Engineer: The target is a Leptospira protein of the polyketide cyclase/dehydrase and lipid transport family. Its sequence is: MSKTKNTKHISVTIPVAQKVAYEYLSEPKYFPEWASGLCKSISPLGNGEWSIDSPMGQLTAKFTDTNPYGILDHYVIFSPENISYNPLRIIENGEGSELIFTLFQTEGMTPEKFEEDSDWIKKDLEELKGILINKFAH

The starting nanobody, numbered sequentially along the chain, is: EVQLLESGGGEVQPGGSLRLSCAASGFTLSQYFMHWYRQAPGKQREWVSTITYYGALLYAESVKGRFTISRDNAKNTLYLQMSSLRAEDTAVYYCARSPAYNLNDLVWGQGTLVTVKP

Predicted structure:
Amino acid sequence: MSKTKNTKHISVTIPVAQKVAYEYLSEPKYFPEWASGLCKSISPLGNGEWSIDSPMGQLTAKFTDTNPYGILDHYVIFSPENISYNPLRIIENGEGSELIFTLFQTEGMTPEKFEEDSDWIKKDLEELKGILINKFAH
Amino acid sequence: EVQLLESGGGEVQPGGSLRLSCAASGFTLSQYFMHWYRQAPGKQREWVSTITYYGALLYAESVKGRFTISRDNAKNTLYLQMSSLRAEDTAVYYCARSPAYNLNDLVWGQGTLVTVKP
């Protein structure tokens, strides 16, 4: 049985209404715009699965269905035995929103790598915030 | 201080085998995505294979079934075992490192030449 993992919740406050931000972020066709370090382009495979053109070839992504709860969780499939779970949530914060990514310290990840990954995720969220502001704040 | 040094290239007959090595220094190899790329004369550099830090093995379609990526964490060394080599596998082979969250943030080695000759 696997134990619980160390976690970090990395978040940014975005001056864009939650519903507006969710509608953009939940649509897989926009994934290459905000996940450009992984995804150059995306195309549907059916049944909620999508083909990703990445720097390391074709990968498969699965996205959570459209929902009223701000759930943006998605999976990147590197192999049948290696699936990256990416918990991502967007909630209301007054007239704006709070975007939250949960990072787990997976087996074999050193504390230094865990901190480094956390810093990378914060940078990605700040970039995503900039995209949302540019698209929707005026 | 981050360095990647490839070795093991050379000339080989079609159908032959070679094992490439990439010695890493200045970082712990097993904590990054590690890649092999290659560049044939007059072509763009193309992705060949990746081992993720958690052990997933990924291959370009053109080499699947013929090439095997691996690592030795104790030696901080990446490997590419190549078999059933073909003329189109002739290229300079490069070792590369990236973080998991930005696959375009690559640190490159200097390359090792593989030539497949009749």

How does it sit?

Analyst: Every structure and binding effect here is computed, and none is measured. The binder's Phe33, Trp47, Thr50 and Leu58 gather around target Met56, while CDR2 covers target Phe78 and Asn82. CDR1 reaches target Thr110, Lys113 and Glu116, and CDR3 stretches from the target's Trp120 helix to its Gly37 loop.

Engineer: Take N104D in CDR3, where Asn104 only grazes target Ser36, Gly37 and Pro55. Is it true that the swap would impair recognition?

Analyst: Not true; predicted recognition stays about steady. Asp104 forms a salt bridge with target Lys40, which may only repay the cost of taking water off both charges. The start remains the running best.

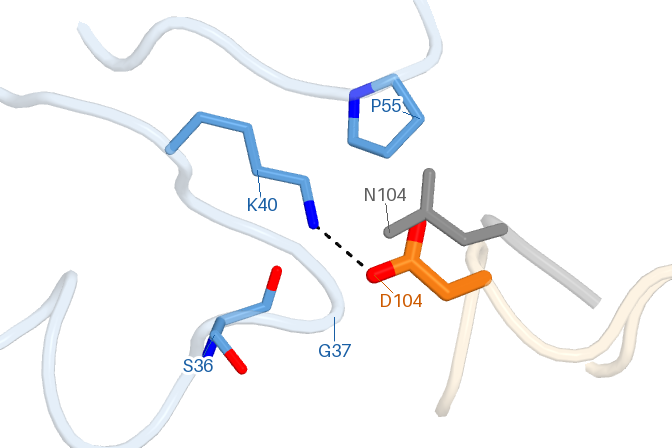
N104D near target Ser36, Gly37, Lys40 and Pro55, with the old side chain gray, the new one orange and target residues blue. These views use one predicted model apiece and draw its polar contacts as dashes; the text goes by what most predictions agree on, which may be fewer bonds.

Engineer: CDR3's Tyr101 lies against target Asp117, Trp120 and Ile121. Assess whether Y101W damages binding.

Analyst: It doesn't; predicted binding improves, and this becomes the running best. Trp101 still meets Asp117 and Trp120, though not Ile121. Its broader ring may cover the helix better, but the contacts alone don't explain the gain.

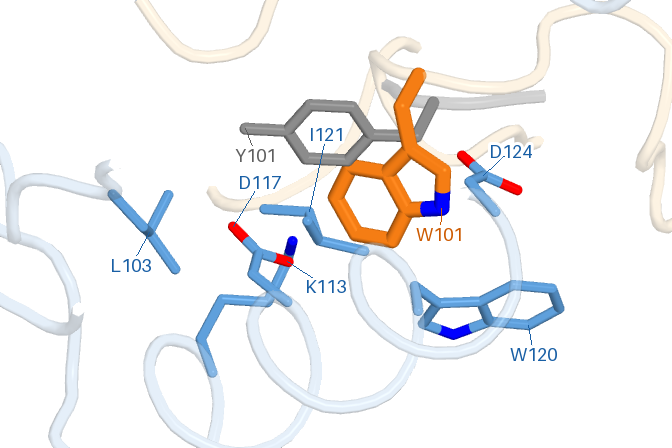
Y101W beside target Asp117, Trp120 and Ile121.

Engineer: W101E replaces that ring on target Asp117 and Trp120 with an acid. Is this variant tighter or looser than the running best?

Analyst: Tighter, as modelled, so Glu101 is carried forward. It occupies a different patch, touching target Leu38 and Phe78 and hydrogen bonding to Ser84. That anchorage may outweigh two lost contacts, binder Trp47 with target Gly57 and binder Leu103 with target Leu38.

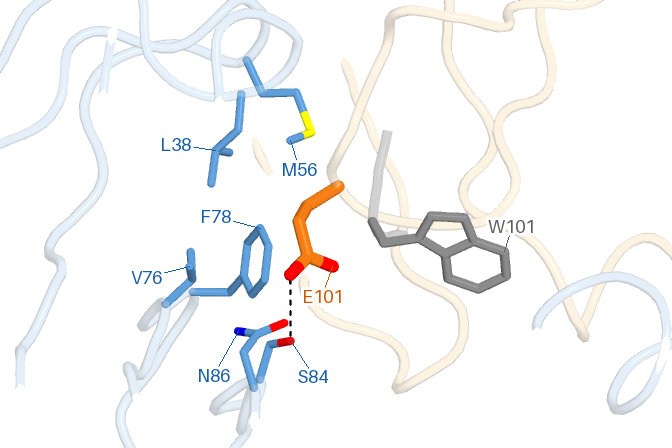
W101E, with the old binder laid onto the new pose, near target Leu38, Phe78 and Ser84.

Engineer: A100N and D105H come together in CDR3. Ala100 has no steady contact, and Asp105 just brushes target Trp120. The pair would impair recognition: true?

Analyst: Not true; recognition is predicted to improve, and both join the running best. His105 rests against Trp120, while Asn100 skims it. A ring plausibly suits that aromatic surface better than a carboxylate, but neither swap can be credited alone.

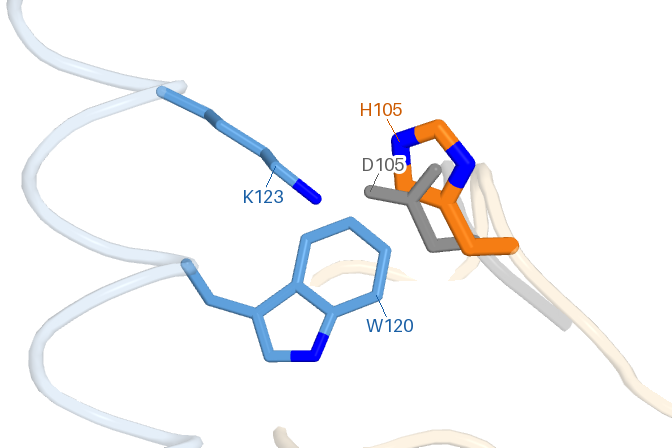
D105H beside target Trp120 and Lys123.

Engineer: Thr52 in CDR2 touches target Phe78. Does T52F damage binding?

Analyst: It doesn't; computed binding is roughly stable, and Thr52 stays. Phe52 also meets Phe78. Binder Tyr37 and Tyr53 gain hydrogen bonds, but binder Phe33 loses target Met56 and Phe78, and Gln31 loses its bond to target Lys113. The gains and losses may cancel.

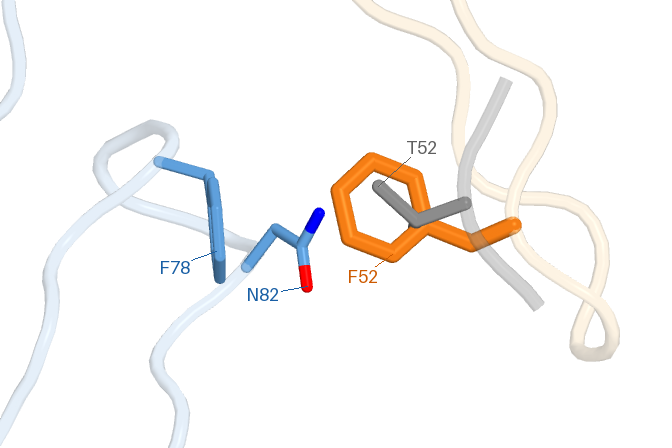
T52F beside target Phe78 and Asn82.

Engineer: Glu101 holds target Leu38, Phe78 and Ser84. Binder Leu103 touches target Pro55 and Met56 and bonds backbone to backbone with Gly37. With E101K and L103P, tighter or looser?

Analyst: Looser, by prediction, so neither is kept. Lys101 makes only glancing contacts. Pro103 lies against target Leu38, Pro55 and Met56, but the Gly37 bond is gone, consistent with proline lacking an amide hydrogen. Either swap could be responsible.

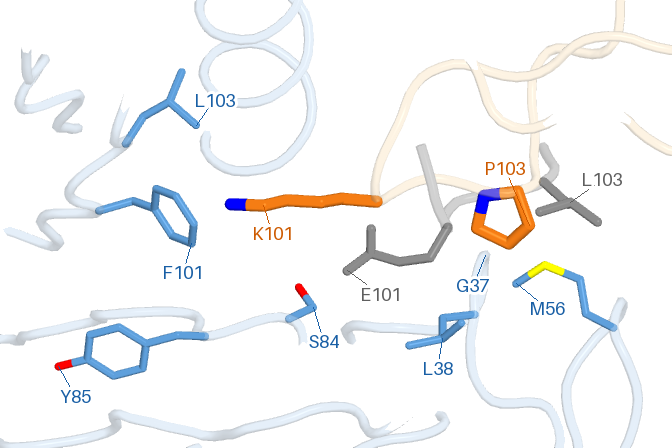
E101K and L103P near target Gly37, Leu38, Met56 and Ser84.

Engineer: CDR1's Gln31 hydrogen bonds to target Gly108 and Thr110 and, through its backbone, to Lys113. Is it true that Q31V would impair recognition?

Analyst: No, expected recognition is about the same, and Gln31 stays. Val31 keeps only the contact and backbone bond with Lys113. The glutamine's other bonds may be worth little more than bonds to water.

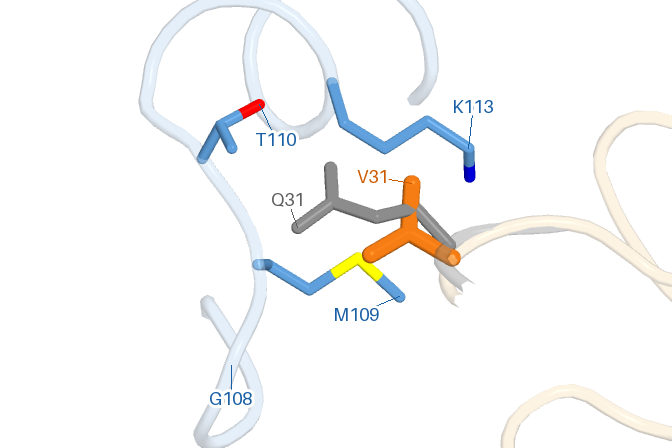
Q31V beside target Gly108, Thr110 and Lys113.

Engineer: Phe33, also in CDR1, lies against target Met56 and Phe78. Assess whether F33L damages binding.

Analyst: It does; predicted binding suffers, so Phe33 stays. Leu33 scarcely reaches Met56 and loses Phe78, and a new bond from binder Thr52 to target Asn82 doesn't compensate. The ring's reach and flat face probably let it span both hydrophobic side chains.

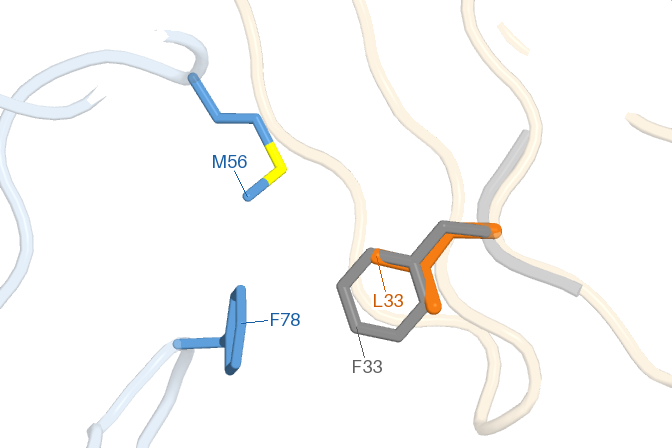
F33L beside target Met56 and Phe78.

Engineer: E101Y puts tyrosine back where glutamate meets target Leu38, Phe78 and Ser84. Tighter or looser than the running best?

Analyst: Neither; modelled affinity roughly matches, and Glu101 stays. Unlike the starting tyrosine, this one occupies the glutamate's patch, adding target Val76 and hydrogen bonding to Asn86 instead of Ser84. Filling this patch may matter more than carrying a negative charge.

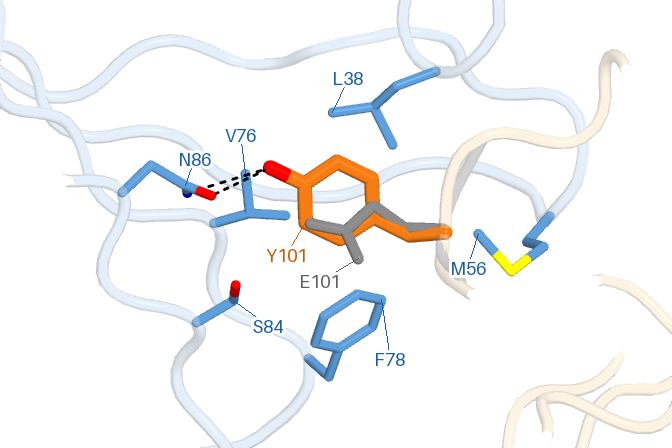
E101Y among target Leu38, Val76, Phe78, Ser84 and Asn86.

Engineer: His35 in CDR1 touches target Met56. H35Y would impair recognition: true?

Analyst: True, predicted recognition is impaired, and the swap is dropped. Tyr35 still touches Met56, so the contacts don't explain it. The larger ring may fit poorly among the binder residues surrounding that methionine.

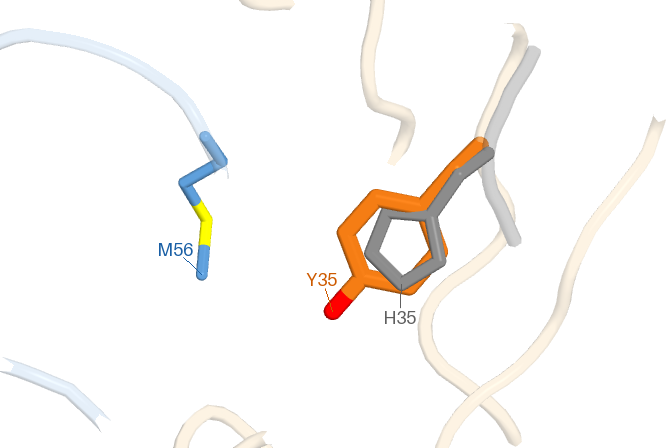
H35Y beside target Met56.

Engineer: CDR2's Leu58 nestles against target Met56, Leu59 and Phe78. Does L58N damage binding?

Analyst: It does; computed binding suffers, and Leu58 stays. Asn58 merely grazes target Met56, Gln58 and Leu59. Binder Tyr37 and Tyr53 gain contacts, but His35 loses target Met56 and Glu101 loses target Phe78. A polar amide seems a poor match for this greasy cluster.

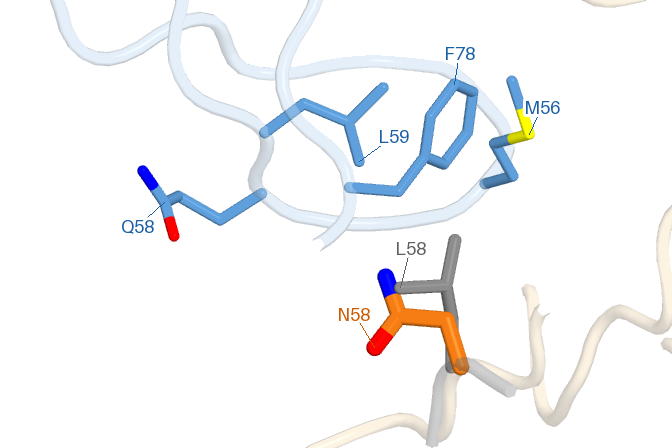
L58N near target Met56, Gln58, Leu59 and Phe78.

Engineer: Binder Ala56, in CDR2, rests on target Asn82. Is the A56S variant tighter or looser?

Analyst: Neither; predicted affinity is about level, so Ala56 stays. Ser56 hydrogen bonds to Asn82, and binder Arg97 gains a salt bridge with target Glu116. Competition from water may leave these polar links with little net value.

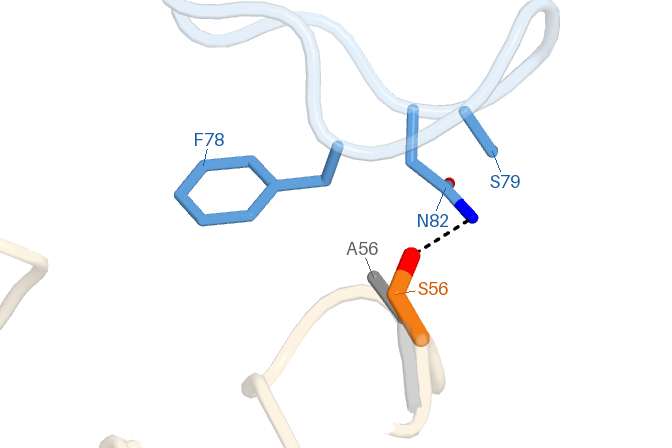
A56S near target Phe78, Ser79 and Asn82.

Engineer: Tyr54 in CDR2 covers target Phe78, Asn82 and Ser84, hydrogen bonding to the serine. Is it true that Y54N would impair recognition?

Analyst: Not true; modelled recognition holds about steady, though Tyr54 is retained. Asn54 keeps only a faint touch on Asn82. The contacts don't explain this tolerance; perhaps the other binder residues on Phe78 suffice.

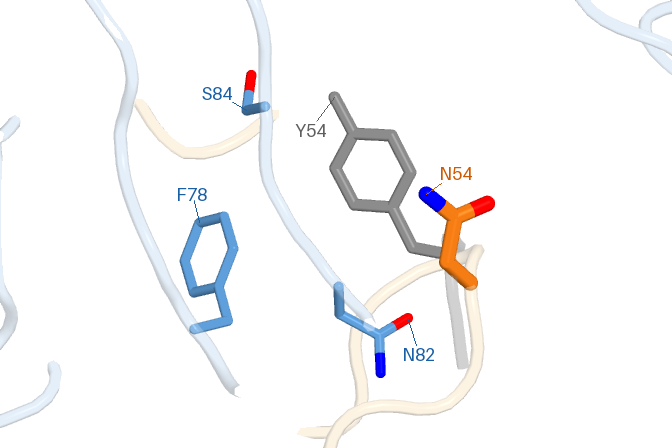
Y54N beside target Phe78, Asn82 and Ser84.

Engineer: Next door in CDR2, Gly55 hardly reaches target Asn82. Assess whether G55S damages binding.

Analyst: It doesn't; expected binding is essentially stable, and Gly55 stays. Ser55 is just as peripheral, so its hydroxyl probably has little to engage.

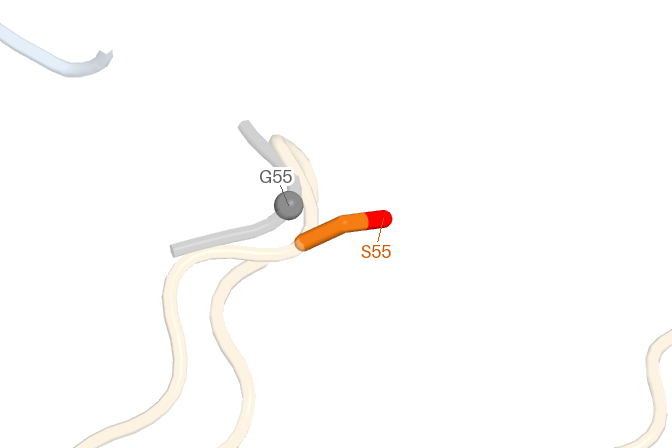
G55S, with no target residue close enough to be drawn.

Engineer: CDR1's Tyr32 touches target Lys113 and hydrogen bonds to Glu116, while binder Leu103 holds target Gly37, Pro55 and Met56. With Y32D and L103G, tighter or looser?

Analyst: Looser in the prediction, so both are dropped. Asp32 forms a salt bridge with Lys113 but sits near the like charge of Glu116. Gly103 keeps only the backbone bond to Gly37. Binder Arg97 gains a bridge to target Glu116, while binder Asn102 loses its bond to target Asp124. Repulsion, lost packing or a floppier loop could each contribute.

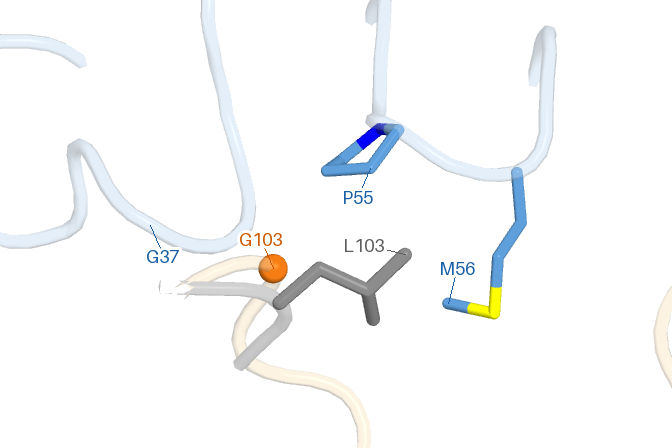
L103G beside target Gly37, Pro55 and Met56.

Engineer: Consider E101Y with H105W, where Glu101 meets target Leu38, Phe78 and Ser84 and His105 meets target Trp120. The pair would impair recognition: true?

Analyst: True, as computed, and the running best stands. Tyr101 makes the same contacts as when swapped alone, and Trp105 still touches Trp120. Since E101Y alone is about neutral, the bulkier Trp105, or the combination, is the likely cause, though the contacts don't show why.

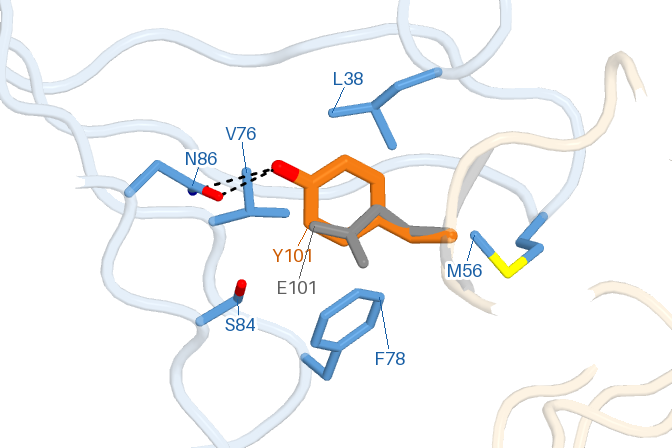
E101Y, from the pair with H105W, near target Leu38, Val76, Phe78, Ser84 and Asn86.

Engineer: Y54F removes the hydroxyl of the ring on target Phe78, Asn82 and Ser84, and L103V shortens the side chain on target Pro55 and Met56. Together, do they damage binding?

Analyst: They don't; predicted binding is about stable, and neither is adopted. Phe54 loses Ser84 but keeps the other two. Val103 loses Met56 but retains Pro55 and the backbone bond to target Gly37. These conservative swaps apparently preserve enough.

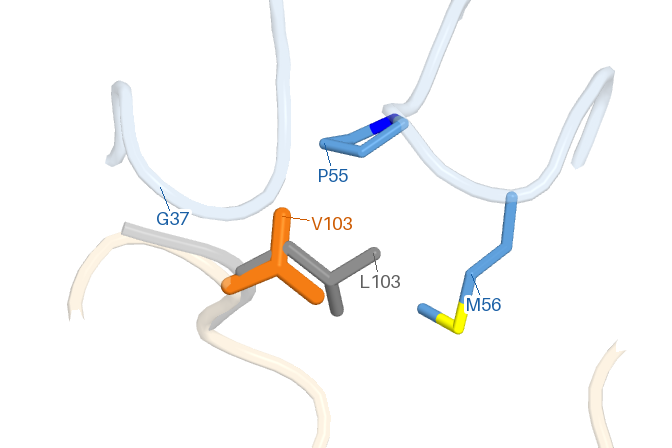
L103V beside target Gly37, Pro55 and Met56.

Engineer: Thr52 and Glu101 both touch target Phe78, with the glutamate also on target Leu38 and Ser84. Is the variant with T52W and E101Y tighter or looser?

Analyst: Far looser, by prediction, and it is set aside. Trp52 meets target Phe78 and Asn82, while Tyr101 keeps its patch and bonds to target Ser84 and Asn86. Binder Gln31 loses its bond to target Lys113, and binder Leu58 loses target Leu59. E101Y alone is tolerated, so Trp52, perhaps together with the tyrosine, may crowd Phe78 and shift the binder.

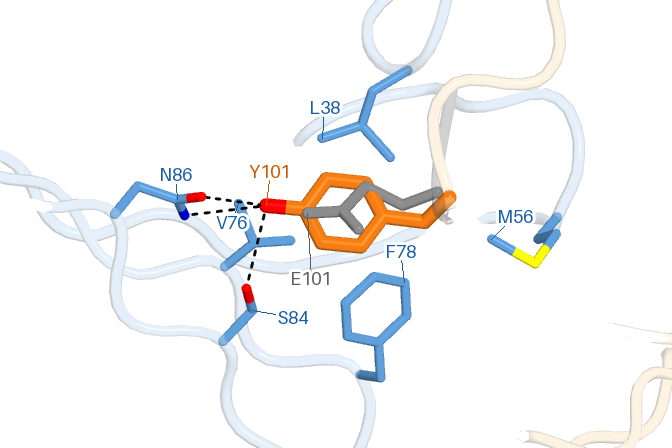
E101Y, from the pair with T52W, near target Leu38, Phe78, Ser84 and Asn86.

Engineer: Which design is best overall?

Analyst: The one carrying A100N, Y101E and D105H relative to the start, which it far surpasses in predicted binding. Its interface is modelled with confidence, and its sequence is: EVQLLESGGGEVQPGGSLRLSCAASGFTLSQYFMHWYRQAPGKQREWVSTITYYGALLYAESVKGRFTISRDNAKNTLYLQMSSLRAEDTAVYYCARSPNENLNHLVWGQGTLVTVKP

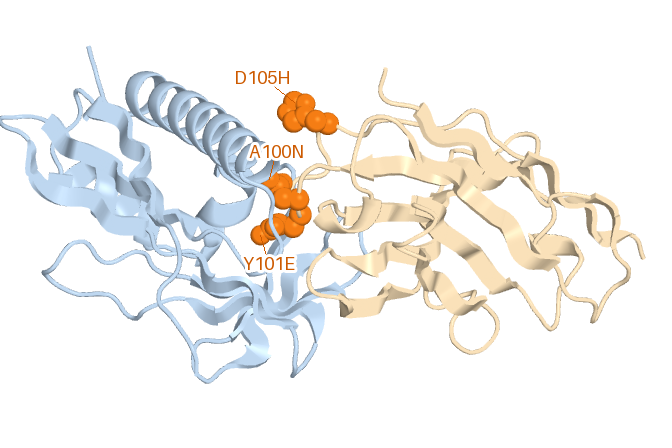
The whole final complex, with the target pale blue, the binder pale orange and side chains that differ from the start as orange spheres.

Engineer: What does this target want from a binder?

Analyst: The predictions favor hydrophobic cover for target Met56 and Phe78, with an aromatic ring at binder position 33, leucine at 58, and histidine over tyrosine at 35. In CDR3 they favor a residue at 101 that lies on target Leu38 and Phe78 and hydrogen bonds nearby, as glutamate and tyrosine both can. They also favor the Asn100 and His105 pair by target Trp120, and probably an aliphatic residue at 103 that keeps the backbone bond to target Gly37.

Binder positions 31, 54, 55, 56 and 104 tolerate the swaps tried, and extra polar links there bring no clear predicted gain. Avoid shrinking 33 or making 58 polar. On the less certain evidence of paired swaps, also avoid tryptophan at 52 or 105, lysine at 101, proline or glycine at 103, and an acid at 32 beside target Glu116.